Q: The target is an AraC family transcriptional regulator from Psychrobacter.

Target sequence: MQTLTALLFDDFETLDLFGPIEMFGCLPEHYRLQFASLNGGIIHSKHGVAMQTVAVSELAHQTDILLMVGGMVLASKSITDHFCRR

Starting nanobody, numbered sequentially: QVQLVETGGGLVQAGGSLRLSCAASGNTSNILETGWFRQAPGKQRELVAAILIGGSTYYADSVKGRFTISRDNTKGSVYLQMNSLKPEDTAVYYCAALSVESQRYATRYWGRGTQVTVSS

Structure prediction before any mutation:
């Protein structure tokens, strides 16, 4: 049994969550699904689908697979700016 | 804002060991993943090992069985134990952390790096 955590950001693409969740949900003997966000509570997709989430700080116990849904990943500005002088 | 400081690099003979430490400070409560990357001269930066918030670990194939990543949950420090070092392990090693910053993005923070040199 592995735990998949889907981390949802505001205005996530609806199918970007439910596509993977349908695949993993078809294997309930192998995967437990949980849904998280930075602060917990309700996160809406771009098309208004509401998803109940728990705060990311509650994940300290068991995430085997992390699925990030929506959002952006940004690099640290200070290191990137300093090193990238050309 | 998360600040990362690496320590423990240096010069070591082949077959030797080093332990790298990464101390994180600032807003560390929402870090999802902390890991080690390395960059050898003329090569791209590569992921070496990572530890997820739940404790699951990942290792590059080239270091499996030789390197061990761990986390001290009380201090929030992350360690890379490097055993059976080879000259091809020579690189600058960077600590990196992935932190959820808002409901719209996460940020990957990088340390300044620590040099590891393995002589034959």
């Amino acid at each position: 049994m592995q735990t998949l955590t889907a981390l949802l950001f505001d205005d996530f693409e609806t199918l970007d969550l439910f596509g993977p969740i349908e695949m993993f949900g078809c294997l309930p003997e192998h995967y437990r699904l949980q849904f998280a966000s930075l602060n917990g509570g309700i996160i809406h997709s771009k098309h208004g689908v509401a998803m109940q989430t728990v705060a990311v700080s509650e994940l300290a116990h068991q995430t085997d697979i992390l699925l990030m849904v929506g959002g952006m990943v940004l690099a640290s500005k200070s290191i990137t700016d300093h090193f990238c002088r050309r | 804002q998360v600040q990362l400081v690496e320590t423990g690099g240096g010069l070591v003979q082949a077959g030797g060991s080093l332990r790298l430490s990464c101390a994180a400070s600032g807003n560390t409560s929402n870090i999802l993943e902390t890991g080690w990357f390395r960059q050898a001269p003329g090569k791209q930066r590569e992921l070496v090992a990572a530890i997820l918030i739940g404790g699951s670990t990942y290792y590059a194939d080239s270091v499996k069985g030789r390197f061990t990543i761990s986390r001290d949950n009380t201090k929030g420090s992350v360690y890379l134990q490097m055993n059976s070092l080879k000259p091809e392990d020579t690189a600058v090693y960077y600590c990196a952390a992935l932190s959820v910053e808002s409901q719209r993005y996460a940020t990957r923070y990088w340390g300044r790096g620590t040099q590891v040199t393995v002589s034959s």

A: Everything said here about structures and binding is computed rather than measured.

Q: What does tryptophan in place of the binder's Gly54, in CDR2, do?

A: It is expected to help, and becomes the baseline. Glycine only grazed the target, whereas tryptophan rests against target Val56, Gln62 and Thr63, probably burying more surface. The pose shifts, bringing binder Glu33 and Ala50 against target Phe83.

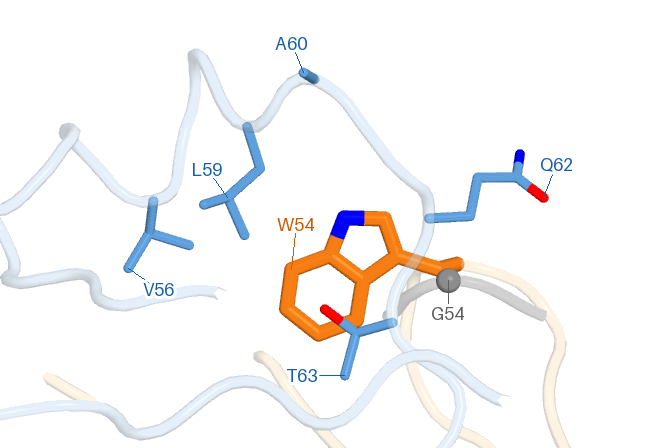
Tryptophan in place of Gly54 near target Val56, Gln62 and Thr63, with the old side chain gray, the new one orange and target residues blue. The close-ups each come from a single predicted structure, whose polar contacts are dashed; the discussion ignores those that don't recur across predictions.

Q: And phenylalanine in place of Ser102, in CDR3?

A: This is a much poorer predicted binder, with no reliable pose. Serine hardly reached target Phe9 and Leu38, so lost contacts explain little; the loop may not accommodate a bulky ring.

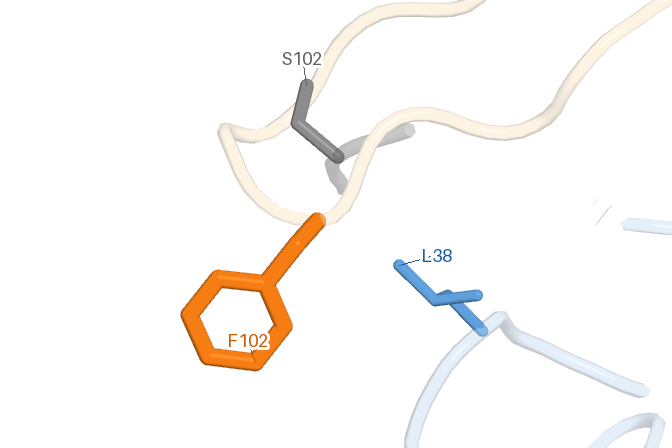
Phenylalanine in place of Ser102, overlaid on the baseline pose near target Leu38.

Q: What about methionine in place of Glu33, in CDR1, with isoleucine in place of Ala106, in CDR3?

A: The pair is expected to hurt. In a different pose, methionine adds target Ile79 and Thr80 to the Phe83 contact. Isoleucine leans on target Met72, Leu74 and His82, but lacks alanine's backbone hydrogen bonds to the first two, which may be the cost.

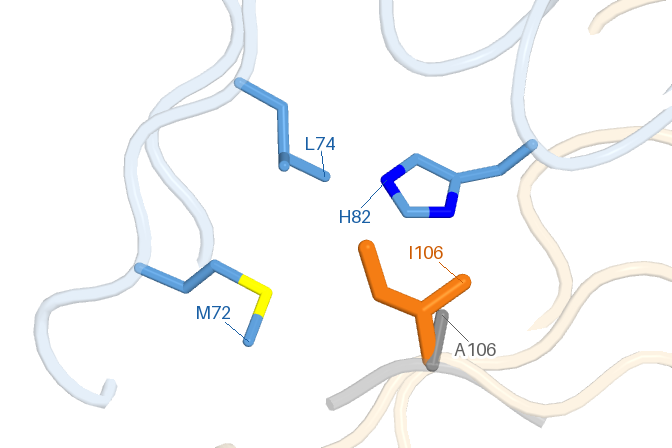
Isoleucine in place of Ala106 near target Met72, Leu74 and His82, with the old binder overlaid on the new pose.

Q: How does proline in place of Leu32, in CDR1, fare with threonine in place of Ser102?

A: The variant is a far poorer predicted binder and cannot be placed with confidence. Leucine lay against hydrophobic target Val56 and Leu66. Proline is shorter and constrains the backbone, though threonine could also be responsible.

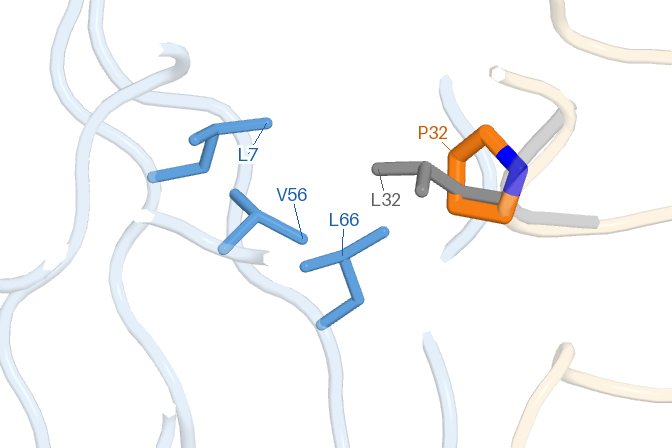
Proline in place of Leu32, overlaid on the baseline pose near target Val56 and Leu66.

Q: Take methionine in place of Leu52, in CDR2, and proline in place of Ala106.

A: Together they are expected to hurt badly, and no dependable pose emerges. Leu52 touched target Thr63 and Leu66. Proline has no amide hydrogen, so it could disrupt the backbone pairing with target Met72 and Leu74.

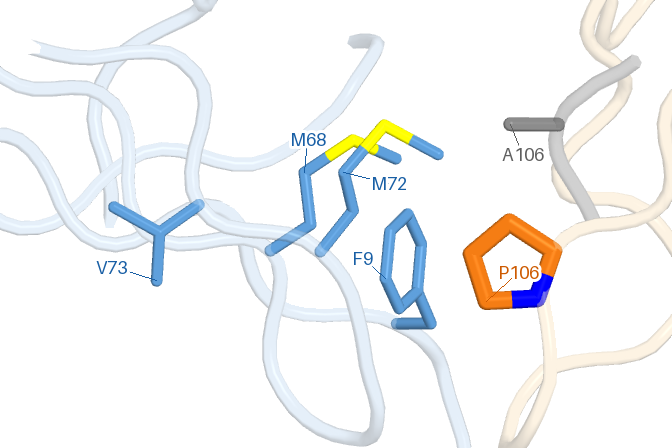
Proline in place of Ala106 near target Phe9, Met72 and Val73.

Q: What about isoleucine in place of Leu32, glycine in place of Leu52, proline in place of Leu98 in CDR3, and valine in place of Ala106?

A: This is a much poorer predicted binder, again without a credible pose. The three leucines covered target Val56, Leu66 and Met68 between them. Thinning that hydrophobic cover may matter, but no single edit can be blamed.

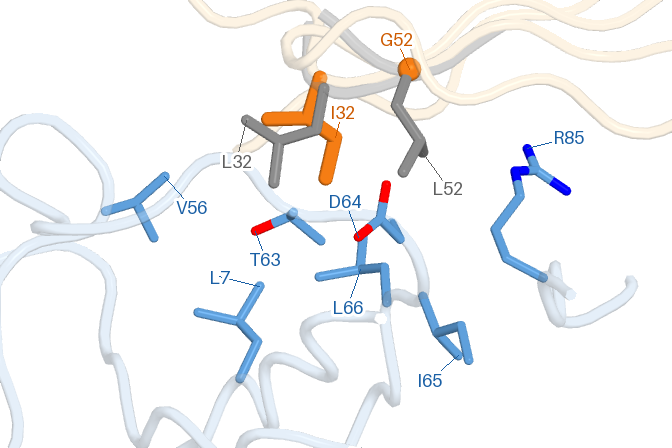
Isoleucine in place of Leu32 and glycine in place of Leu52, overlaid on the baseline pose near target Val56, Thr63 and Leu66.

Q: And isoleucine in place of Glu33 with threonine in place of Leu52?

A: These edits are expected to hurt. Isoleucine keeps target Phe83 and adds Ile79, but the small, polar threonine gives up target Thr63 and Leu66. Binder Leu32 also loses its hydrophobic partners, which plausibly outweighs the gain.

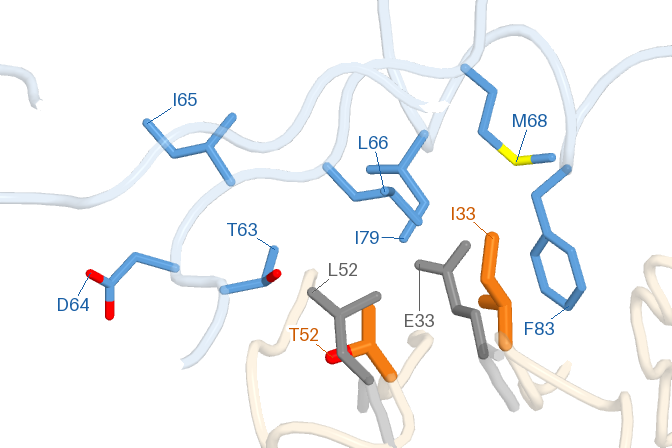
Isoleucine in place of Glu33 and threonine in place of Leu52 near target Leu66, Ile79 and Phe83.

Q: What comes of tyrosine in place of Glu33 and arginine in place of Ala50, in CDR2?

A: The result is a poorer predicted binder. Both original residues touched target Phe83, and neither replacement holds a stable contact. The larger pair may fit poorly there.

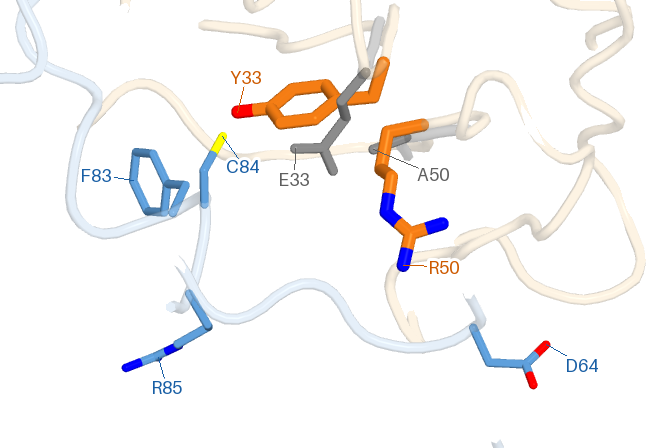
Tyrosine in place of Glu33 and arginine in place of Ala50 near target Phe83.

Q: How about glutamine in place of Trp54?

A: It is expected to hurt. Glutamine hydrogen-bonds to the backbone of target Leu59 and Gln62, but gives up tryptophan's contacts with Val56 and Thr63. The pose shifts, and binder Glu33 and Ala50 leave target Phe83. A broad ring seems to suit this patch more than polar bonds do.

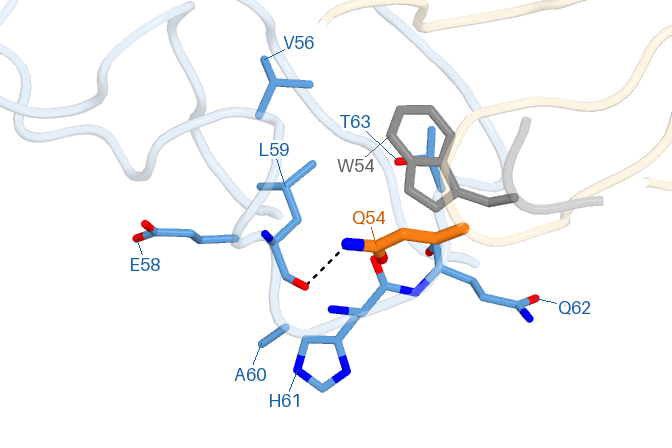
Glutamine in place of Trp54 near target Val56, Leu59, Gln62 and Thr63.

Q: What about isoleucine in place of Leu98 and proline in place of Val100, both in CDR3?

A: This variant is a far better predicted binder and becomes the baseline. Position 98 moves from target Met68 to Met72, while proline keeps target Phe9 and Leu38 but drops Leu7. Binder Gln103 gains hydrogen bonds to target Ser37 and the Gly40 backbone. Proline may stiffen the loop in a useful shape, though the edits' effects cannot be separated.

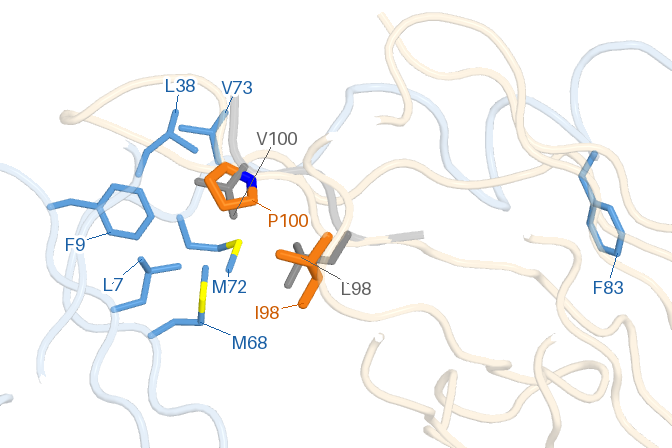
Isoleucine in place of Leu98 and proline in place of Val100 near target Phe9, Leu38, Met68 and Met72.

Q: And valine in place of Ala106 with serine in place of Thr107, in CDR3?

A: They are expected to hurt greatly, leaving no trustworthy pose. Alanine paired its backbone with target Gly71 and Val73, and threonine touched target Ala75. The edits may unsettle that strand-like pairing.

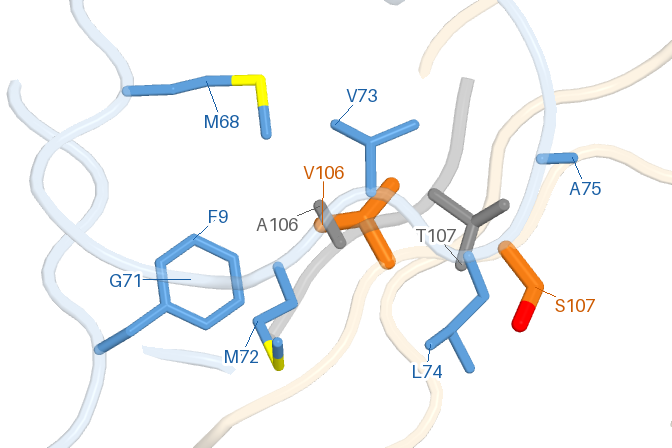
Valine in place of Ala106 and serine in place of Thr107 near target Gly71, Val73 and Ala75.

Q: Consider aspartate in place of Ser102 and serine in place of Arg108, also in CDR3.

A: That is a much poorer predicted binder, with no convincing pose. Arginine lay against target Leu74 and made backbone bonds to Val73 and Ala75. Serine offers less surface, while aspartate may bring charge too near hydrophobic target Phe9 and Leu38.

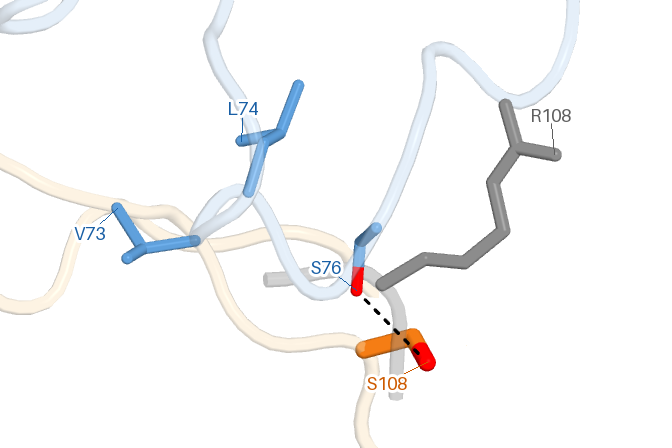
Serine in place of Arg108 near target Val73 and Leu74.

Q: What does valine in place of Ala106 do alone?

A: It is expected to hurt considerably. The backbone pairing slips from target Gly71 and Val73 to Met72 and Leu74, and binder Gln103 loses its hydrogen bonds to target Ser37 and Asn39. With these neighbors, the branched side chain seems to displace the loop.

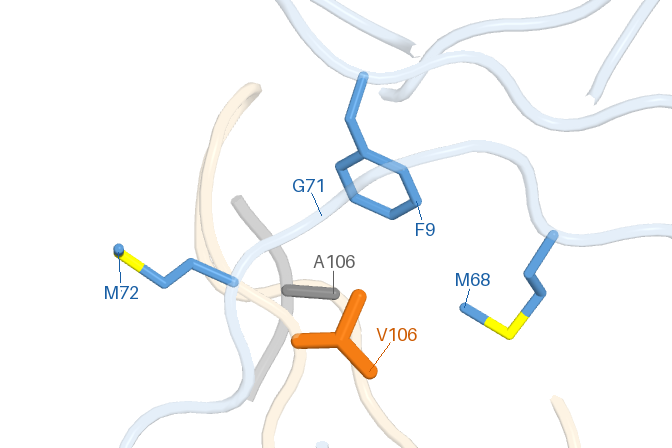
Valine in place of Ala106 near target Phe9, Met68, Gly71 and Met72.

Q: And glycine in place of Trp54?

A: The reversion is a far poorer predicted binder. Glycine loses target Val56 and only brushes Gln62 and Thr63, while binder Leu52 leaves target Leu66. The ring probably steadies this side of the interface.

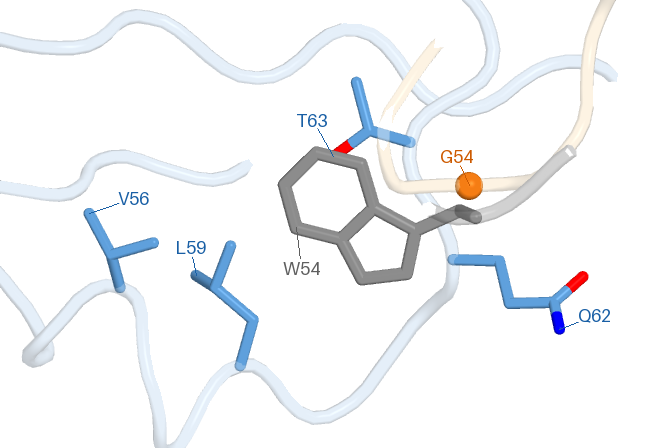
Glycine in place of Trp54 near target Val56, Gln62 and Thr63.

Q: What about isoleucine in place of Leu32, alanine in place of CDR2's Ser56, and, in CDR3, asparagine in place of Arg104 and glycine in place of Tyr105?

A: The set is expected to hurt severely. The pose shifts, and each position gives something up: isoleucine the contact with target Val56, alanine the hydrogen bond to target Asp64, asparagine the salt bridge to target Asp11, and glycine the contacts with target Gly71 and Val73. Their separate costs are unknown.

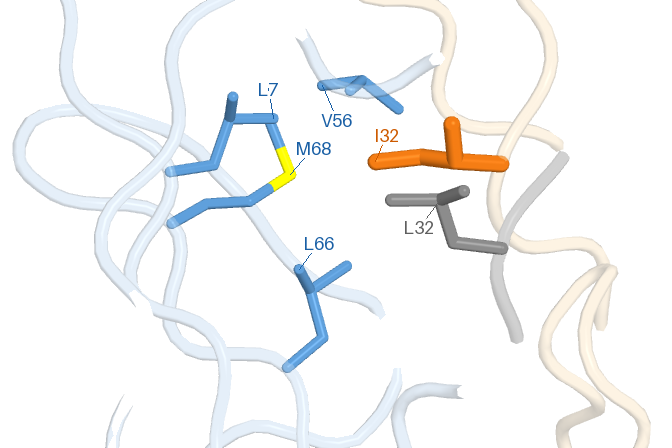
Isoleucine in place of Leu32 near target Val56 and Leu66.

Q: How do methionine in place of Ile98, valine in place of Ala106, serine in place of Thr107 and tyrosine in place of Arg108 fare?

A: They are expected to help, and this variant becomes the baseline. Methionine trades target Met72 for Met68 and Phe83, and tyrosine swaps arginine's backbone bonds for contact with target Val73 and Phe83. Valine again pairs with target Met72 and Leu74, while serine scarcely touches the target. Valine and serine were expected to hurt without the other two edits, so the new hydrophobic cluster around Phe83 may be what makes this arrangement favorable.

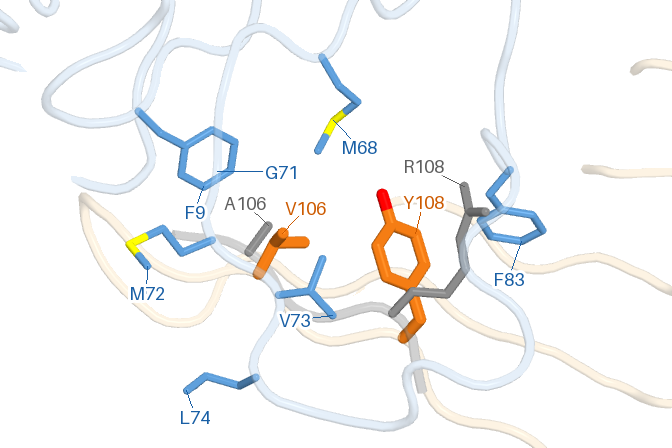
Valine in place of Ala106 and tyrosine in place of Arg108 near target Met72, Val73, Leu74 and Phe83.

Q: What about tryptophan in place of Leu32, aspartate in place of Glu33, and, in CDR3, alanine in place of Glu101 and proline in place of Val106?

A: This is a much poorer predicted binder, and its pose is unresolved. The original residues touched target Leu66, Phe83, Leu74 and Phe9, among others. Proline could again break the backbone pairing, but the other edits may contribute.

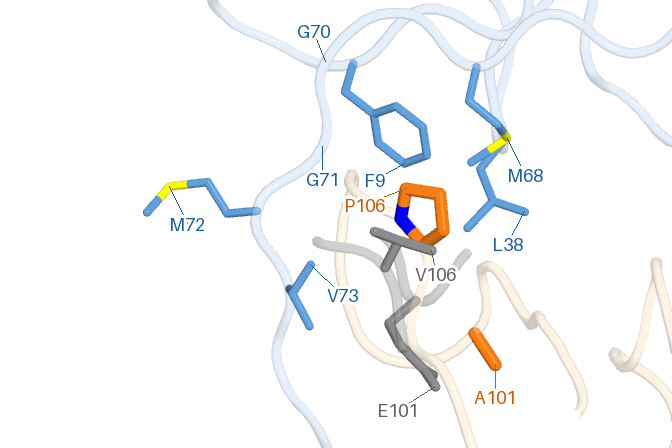
Proline in place of Val106 and alanine in place of Glu101, overlaid on the baseline pose near target Phe9, Met72 and Val73.

Q: And glutamate in place of Pro100 with methionine in place of Tyr105?

A: Both together are expected to hurt substantially, with no reliable pose. Glutamate would put a charge where proline met target Phe9 and Leu38, and methionine removes the ring that lay on target Met72 and Leu74. Either could be responsible.

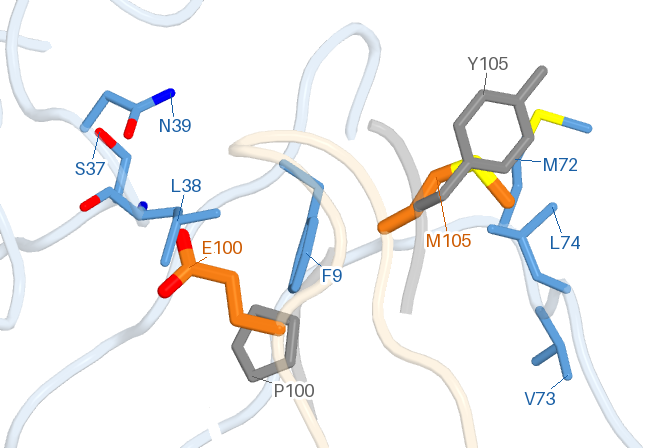
Glutamate in place of Pro100 and methionine in place of Tyr105, overlaid on the baseline pose near target Phe9, Leu38, Met72 and Leu74.

Q: Which design is best overall?

A: The one carrying Trp54, Met98, Pro100, Val106, Ser107 and Tyr108. It is a far better predicted binder than the start, with a confidently modelled interface.

Its sequence is: QVQLVETGGGLVQAGGSLRLSCAASGNTSNILETGWFRQAPGKQRELVAAILIWGSTYYADSVKGRFTISRDNTKGSVYLQMNSLKPEDTAVYYCAAMSPESQRYVSYYWGRGTQVTVSS

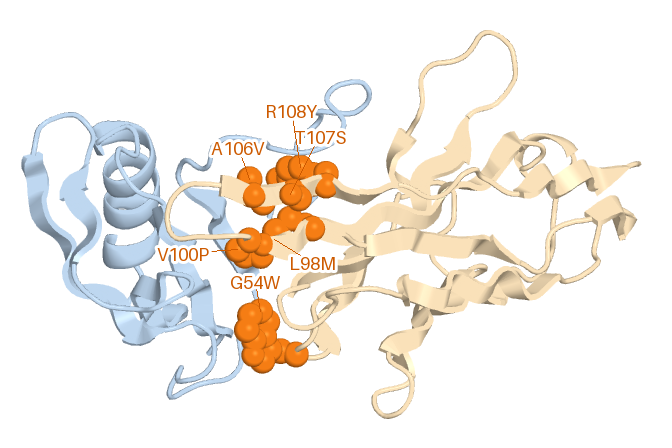
The final complex, with the target pale blue, the binder pale orange and side chains that differ from the start as orange spheres.

Q: What does this target want from a binder?

A: The predictions favor hydrophobic cover on three patches. Binder Trp54, the best-isolated gain, joins Leu32 and Leu52 around target Val56, Thr63 and Leu66. Binder Pro100 meets target Phe9 and Leu38, and binder Met98 and Tyr108 gather around target Phe83.

They also favor CDR3 pairing its backbone with target Met72 and Leu74, with alanine or valine at binder position 106 depending on its neighbors. Binder Gln103 supplies hydrogen bonds around target Ser37, and binder Arg104 a positive charge for target Asp11.

They disfavor glycine or glutamine at binder position 54 and phenylalanine at 102. On weaker evidence from combined edits, they also argue against proline at 106, charge at 100 and shrinking the leucines at 32 and 52.